Changes to a nanobody modelled against PilT

The target was the twitching motility protein PilT from Alphaproteobacteria, possibly a single domain of it: MTAPLLDTNILVYAFTDDPRSAVAQALLSEPFILSVQALNEFSNVARRKLGMSWMEIQLAVSDLSALAAAIVPIDKECNSLALDLAARYNFSVFDALMIASALQAGSAQCFSEDMQNGLMVDDRLVILNPFLDLER

The starting nanobody, numbered sequentially along its chain, was: QVQLQESGGGLVQPGGSLRLSCAASGFTSSIIGMRWYRQAPGEEREFVAFIRSDGSSTNYADSVKGRFTISRDNGKNTLYLQMNSLKPEDTAVYFCVAIRKGISLSWGQGTQVTVSS

A model of the two together, with the target as the first chain:
Amino acid sequence: MTAPLLDTNILVYAFTDDPRSAVAQALLSEPFILSVQALNEFSNVARRKLGMSWMEIQLAVSDLSALAAAIVPIDKECNSLALDLAARYNFSVFDALMIASALQAGSAQCFSEDMQNGLMVDDRLVILNPFLDLER
Amino acid sequence: QVQLQESGGGLVQPGGSLRLSCAASGFTSSIIGMRWYRQAPGEEREFVAFIRSDGSSTNYADSVKGRFTISRDNGKNTLYLQMNSLKPEDTAVYFCVAIRKGISLSWGQGTQVTVSS
């Protein structure tokens, strides 16, 4: 079974003091896959909203990269798949890039807080919200 | 910080067994999980096995499932890798890694495992 792809917010929560941080850190301790786009988005959020220095961001990205089972690049093929997904499932472009990356990596699961929990994409990939139990 | 020291590597014949140890010291309460990785000459580092710090979850690379067992001792901060039915393809430097809260990694120095007839 291929490792799940983790969306950007999971990376962000792992580096904050938030009730979701423990769930995010547990997911990151087990095997996972990332799109390079998630690292880009994390770096932007970390700098602009979390106040992390560039040195702190470089270390965080280095550690995340070492833990990842794979990091999926974004090329024109990935972009084309993402736009097809956006049209078929009405995803935003950035959500579609995450899903395209997961499909290209052969993942059966994508963990995301913001996308529709339980949505099956192309009969191959289920989107799951790992934070639902914290609502109670 | 967390410091890690691997031991137990060596030369073994195909079909043989070894048990690797990784002793953790320092701020070990920050550890949320531990992994074994391996790296053969000229190759990229490969995930081998994972154990969550509370023991509730383990994971293995497909190439070692059924042959390798990751474990840790109760009350001692020591990680183990029991390697059975060893093959020449298992030859590598084996590293233990501690994953600390805030996703910060501590790496050991590595221990050599050589499987040859």

All structures and binding effects described here were predicted by computation, and none was measured experimentally.

The first trial put leucine in place of Ile99 and threonine in place of Ile103, both in the nanobody's CDR3. Ile99 had rested against target Ser29 and Leu67, and Ile103 against target Phe15, Gln25 and Leu28. Predicted affinity decreased, and the starting design remained the incumbent. The variant could not be placed reliably, but the smaller, polar threonine may have suited this largely hydrophobic patch poorly.

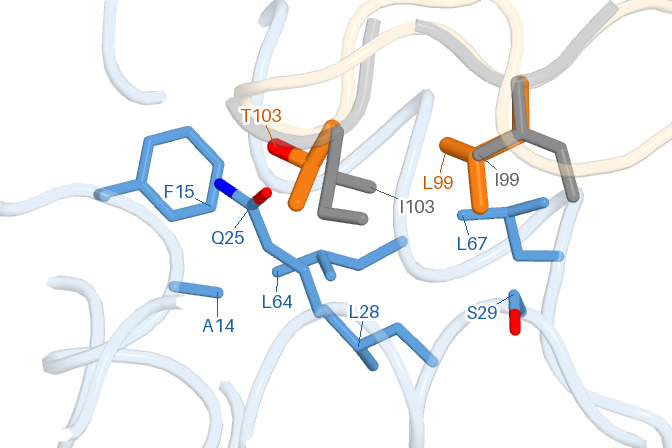
Leu99 and Thr103 with target Phe15, Leu28 and Leu67, showing old side chains in gray, new ones in orange and target residues in blue. Here and below, any dashes link polar atoms that lie close in one sampled model; some don't hold up in repeat predictions, and the text doesn't count them.

Trial 2 introduced glutamate in place of Met34 in CDR1 and lysine in place of Gly102 in CDR3. Met34 had no stable target contact, and Gly102 only grazed target Ala14, Phe15 and Gln25. The pair came out far ahead in the prediction and was carried forward. Lys102 formed a salt bridge with Asp17 in a target loop, and the backbone of binder Leu105 gained a hydrogen bond to target Asp63. Glu34 made no lasting contact, so the new charge pair was the likelier cause, although neither change was tested alone.

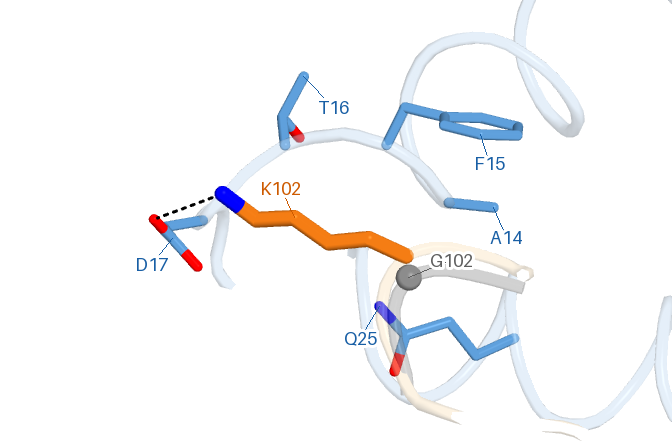
Lysine in place of Gly102, with target Phe15, Asp17 and Gln25.

In CDR2, trial 3 placed threonine at Phe50, which had lain against target Ser29 and Glu30, and asparagine at Arg52, which had formed a salt bridge with that glutamate. This design was predicted to bind better and became the incumbent. Both new residues met the target only lightly, and binder Arg35 lost its hydrogen bond to the backbone of target Ser29. The contacts did not explain the gain.

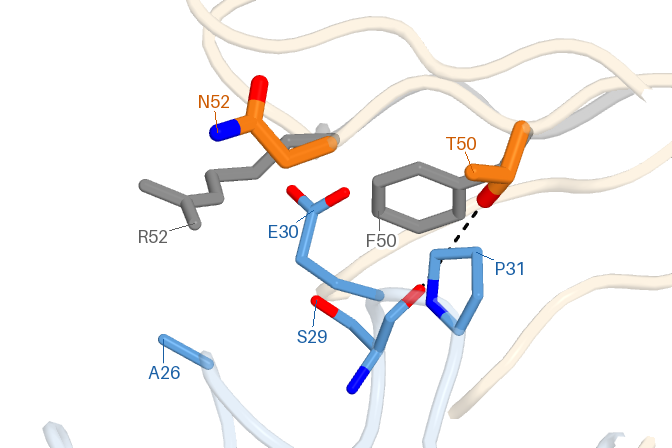
Thr50 and Asn52 with target Ser29, Glu30 and Pro31.

Trial 4 combined glycine in place of Lys102, the partner of target Asp17, with phenylalanine in place of Ile103, which sat against target Phe15, Gln25 and Leu28. The changes were computed to be highly unfavorable and were dropped. No dependable binding mode emerged. Glycine could not keep the salt bridge, and the aromatic ring may have been too bulky.

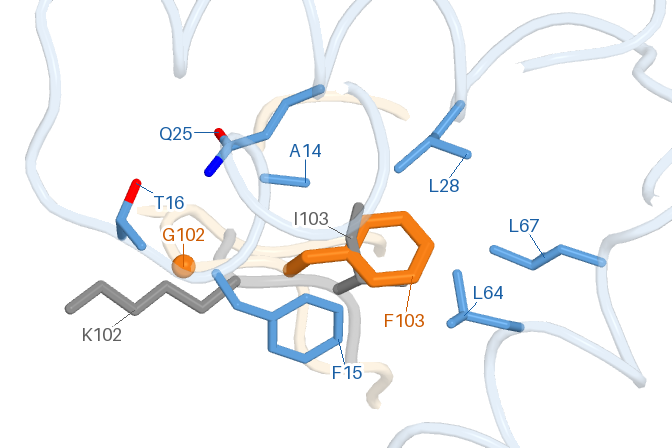
Gly102 and Phe103 with target Ala14, Phe15, Gln25 and Leu28.

Phenylalanine again took the place of Ile103 in trial 5, now with arginine in place of Asn52, which had brushed target Ser29 and Glu30. Predicted affinity decreased sharply, leaving the incumbent unchanged and the variant's position uncertain. Because Lys102 was still present, removal of its charge could not be the common cause of this result and the previous one.

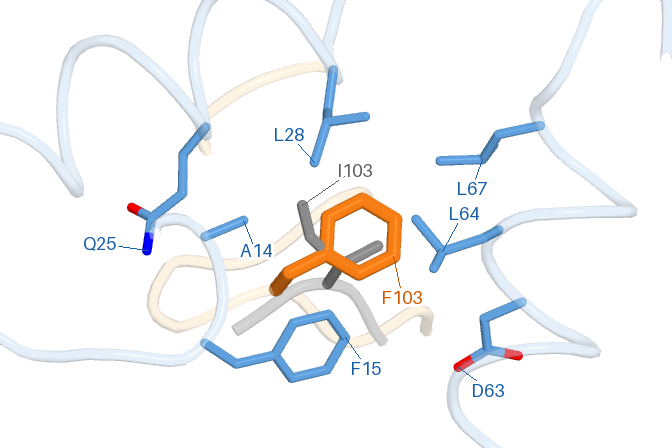
Phenylalanine in place of Ile103, with target Phe15, Leu28 and Leu67.

Trial 6 paired the same phenylalanine with isoleucine in place of Lys102, the residue bridging to target Asp17. It fell far behind in the prediction and was set aside. The model found no convincing arrangement, and the possible cost of the ring could not be separated from that of removing the charge.

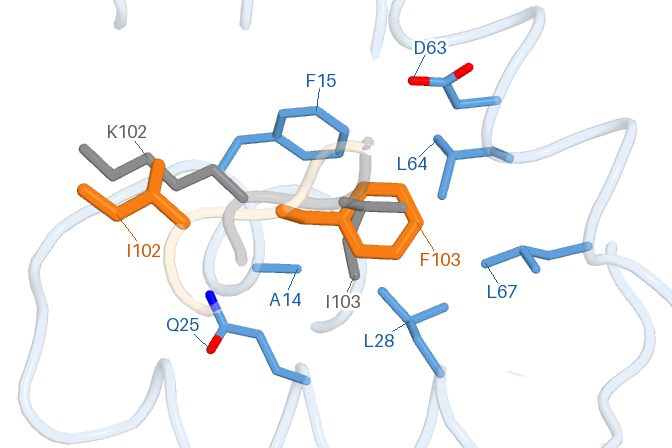
Ile102 and Phe103 with target Ala14, Phe15 and Leu28.

In CDR1, trial 7 used asparagine in place of Ile32 and leucine in place of Arg35. Ile32 had contacted target Gln25 and Ser29, while Arg35 lay along target Leu67 and hydrogen bonded to its backbone. The pair was expected to hurt binding greatly and was not kept. Its placement was unresolved, but leucine's side chain cannot donate a hydrogen bond, and asparagine offers less nonpolar surface than isoleucine.

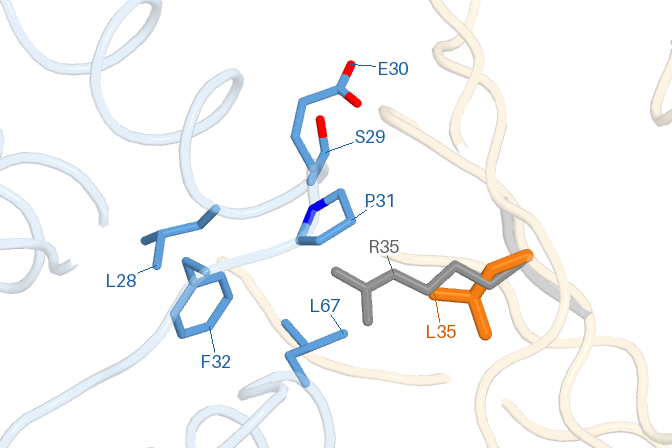
Leucine in place of Arg35, overlaid on the earlier design's pose, with target Glu30, Pro31 and Leu67.

Trial 8 put phenylalanine in place of Lys102, paired until then with target Asp17, and tyrosine in place of Ser104, which lightly touched target Asp63. The variant was predicted to bind much worse and was discarded. It had no well-defined position on the target; the missing charge, the two large rings or both may have been responsible.

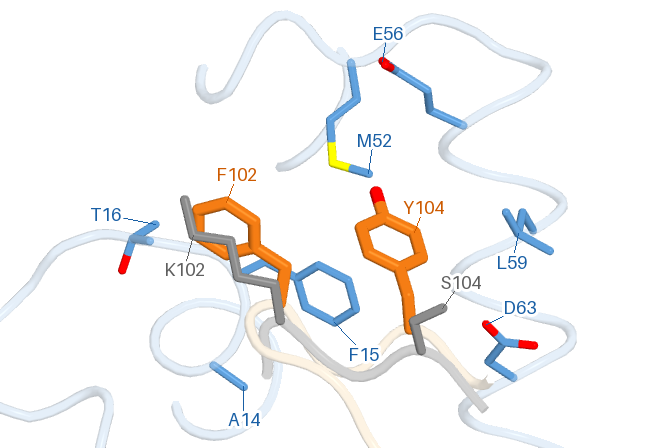
Phe102 and Tyr104 with target Phe15, Glu56 and Asp63.

Trial 9 introduced asparagine in place of Thr50 and arginine in place of Ser57 in CDR2. Thr50 had skimmed target Ser29 and Pro31, and Ser57 had hydrogen bonded to target Glu30. Predicted affinity increased greatly, and both changes entered the incumbent. Asn50 hydrogen bonded to Glu30 and rested on Pro31, while Arg57 lay against Glu30 and formed a salt bridge with it. Surrounding this acidic loop residue with donors and a positive charge probably accounted for the gain.

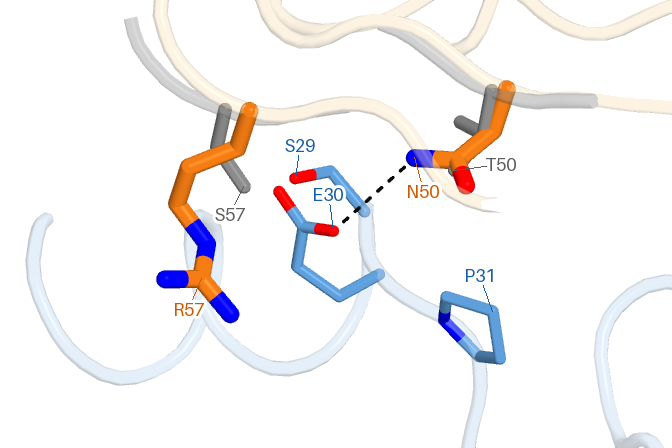
Asn50 and Arg57 with target Ser29, Glu30 and Pro31.

Trial 10 tested leucine in place of Ile103, still against target Phe15, Gln25 and Leu28, and lysine in place of Ser104, at the edge of target Asp63. It came out behind in the prediction, so the incumbent stood. Leu103 kept those contacts and added target Ala14, but Lys104 found no stable partner. Binder Arg35 gained hydrogen bonds to the target backbone, whereas Leu105 lost its bond to Asp63, perhaps through a small shift in CDR3.

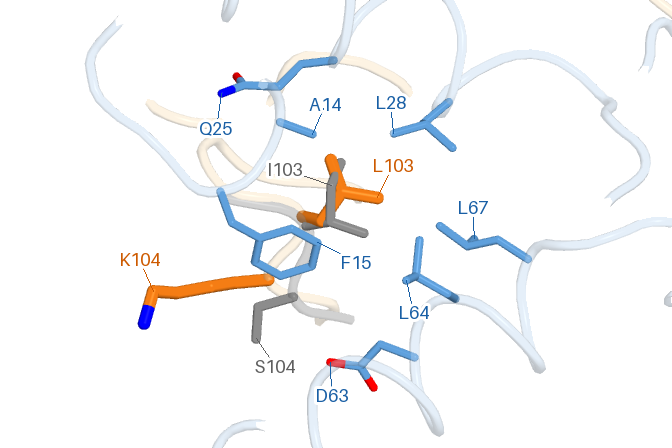
Leu103 and Lys104 with target Phe15, Leu28 and Asp63.

At the same two positions, trial 11 put phenylalanine in place of Ile103 and arginine in place of Ser104. This was computed to be strongly unfavorable and was not adopted. Phe103 left target Gln25 and reached Ala14, Asp63, Leu64 and Leu67, while Arg104 leaned on target Phe15. Binder Arg35 again gained hydrogen bonds, but Tyr37 and Leu105 lost theirs to target Ala66 and Asp63. The ring's wider reach may have displaced neighboring parts of the interface.

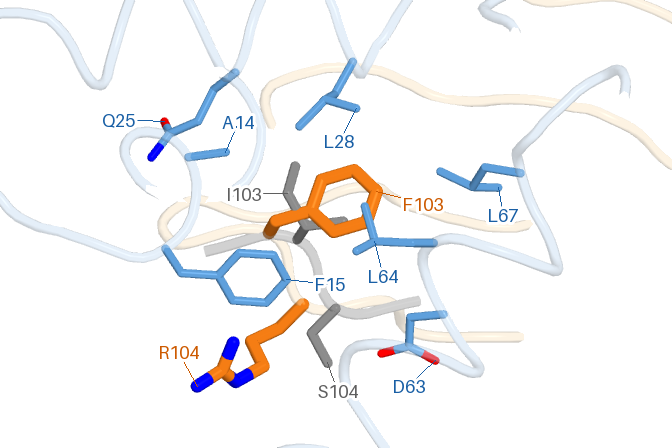
Phe103 and Arg104 with target Phe15, Asp63, Leu64 and Leu67.

Trial 12 had serine in place of Arg57, the salt-bridge partner of target Glu30, and phenylalanine in place of Ile103 on the patch around target Phe15. Predicted affinity decreased steeply, and the incumbent was retained. Ser57 offered Glu30 only a hydrogen bond. Phe103 again gave up Gln25 for a broader footprint, adding a backbone hydrogen bond to target Ala14. The lost salt bridge, the ring or both could have caused the decline.

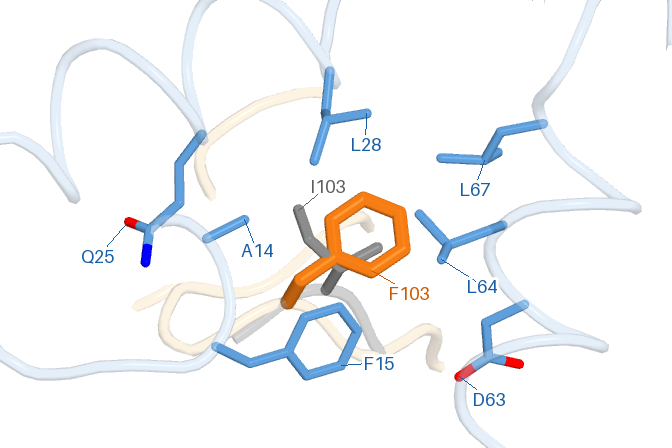
Phenylalanine in place of Ile103, with target Ala14, Phe15, Leu28 and Leu64.

Trial 13 placed arginine at Lys102, which in the incumbent contacted target Phe15 as well as Asp17, and glycine at Ser104, which grazed target Asp63. The variant was predicted to bind worse and was not taken forward. Despite its charge, Arg102 made no salt bridge, and Gly104 remained peripheral. Hydrogen bonds from binder Asn50 and Asn59 to target Glu30, and from Leu105 to Asp63, also disappeared. Side-chain shape at 102, or a more flexible backbone at 104, may have mattered.

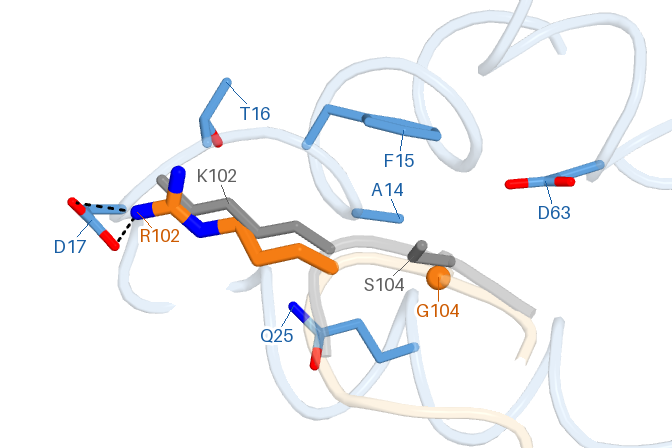
Arg102 and Gly104 with target Phe15, Asp17 and Asp63.

Trial 14 restored phenylalanine in place of Asn50, which had engaged target Glu30 and Pro31, and glycine in place of Lys102, which had engaged target Phe15 and Asp17. The reversions were expected to hurt considerably and were rejected. Phe50 covered target Ser29 through Pro31, but neither it nor binder Asn59 hydrogen bonded to Glu30, and Gly102 could not reach Asp17. Weaker pairing with both acidic residues probably outweighed a bond regained by binder Arg35.

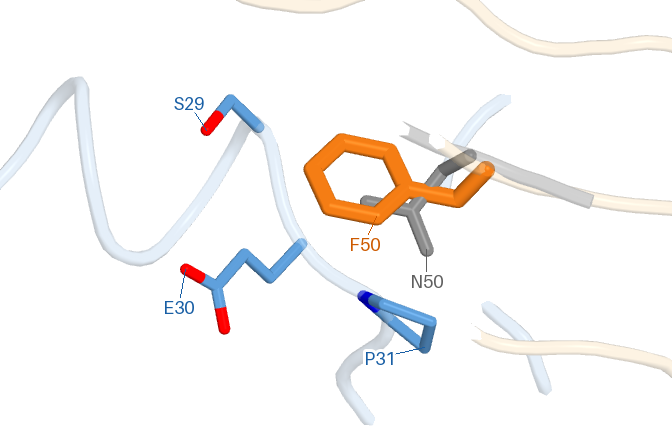
Phenylalanine in place of Asn50, with target Ser29, Glu30 and Pro31.

Trial 15 used serine in place of Asn59 in CDR2 and methionine in place of Ile99 in CDR3. Asn59 had hydrogen bonded to target Glu30 and touched Pro31, and Ile99 had contacted target Ser29 and Leu67. The design came out far behind in the prediction, and the incumbent stayed. Ser59 kept only Pro31, and binder Asn50 also lost its bond to Glu30. Met99 additionally reached target Leu28, while binder Ile32 left Ser29 and Ile103 left Gln25. The shorter serine probably weakened the network around Glu30, and methionine may have disturbed nearby packing.

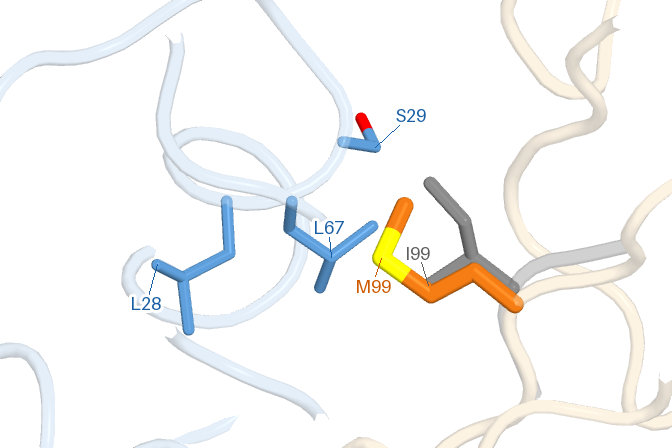
Methionine in place of Ile99, with target Leu28, Ser29 and Leu67.

The best design overall was that of trial 9, carrying Glu34, Asn50, Asn52, Arg57 and Lys102. It had a confidently modelled interface and was predicted to bind far better than the start: QVQLQESGGGLVQPGGSLRLSCAASGFTSSIIGERWYRQAPGEEREFVANINSDGSRTNYADSVKGRFTISRDNGKNTLYLQMNSLKPEDTAVYFCVAIRKKISLSWGQGTQVTVSS

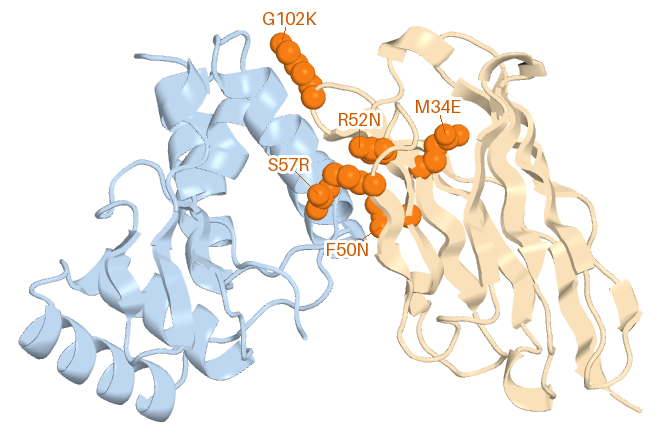
The final complex, with the target in pale blue, the binder in pale orange and side chains differing from the start as orange spheres.

The predictions favored complementing two acidic residues in the target's loops: Asp17 with lysine at binder position 102, and Glu30 with arginine at 57 and asparagines at 50 and 59. On the target's helices, they favored keeping the aliphatic side chains of binder Ile32, Ile99, Ile103 and Leu105. Binder Arg35 and Tyr37 supplied hydrogen bonds to the target backbone, and Phe47 covered target Pro31.

The predictions argued against phenylalanine at binder position 103, against replacing Lys102 even with arginine, and against changing Ser104. Every change came in a pair, however, so these preferences remained inferences from recurring patterns, and additional contacts alone did not guarantee a higher predicted affinity.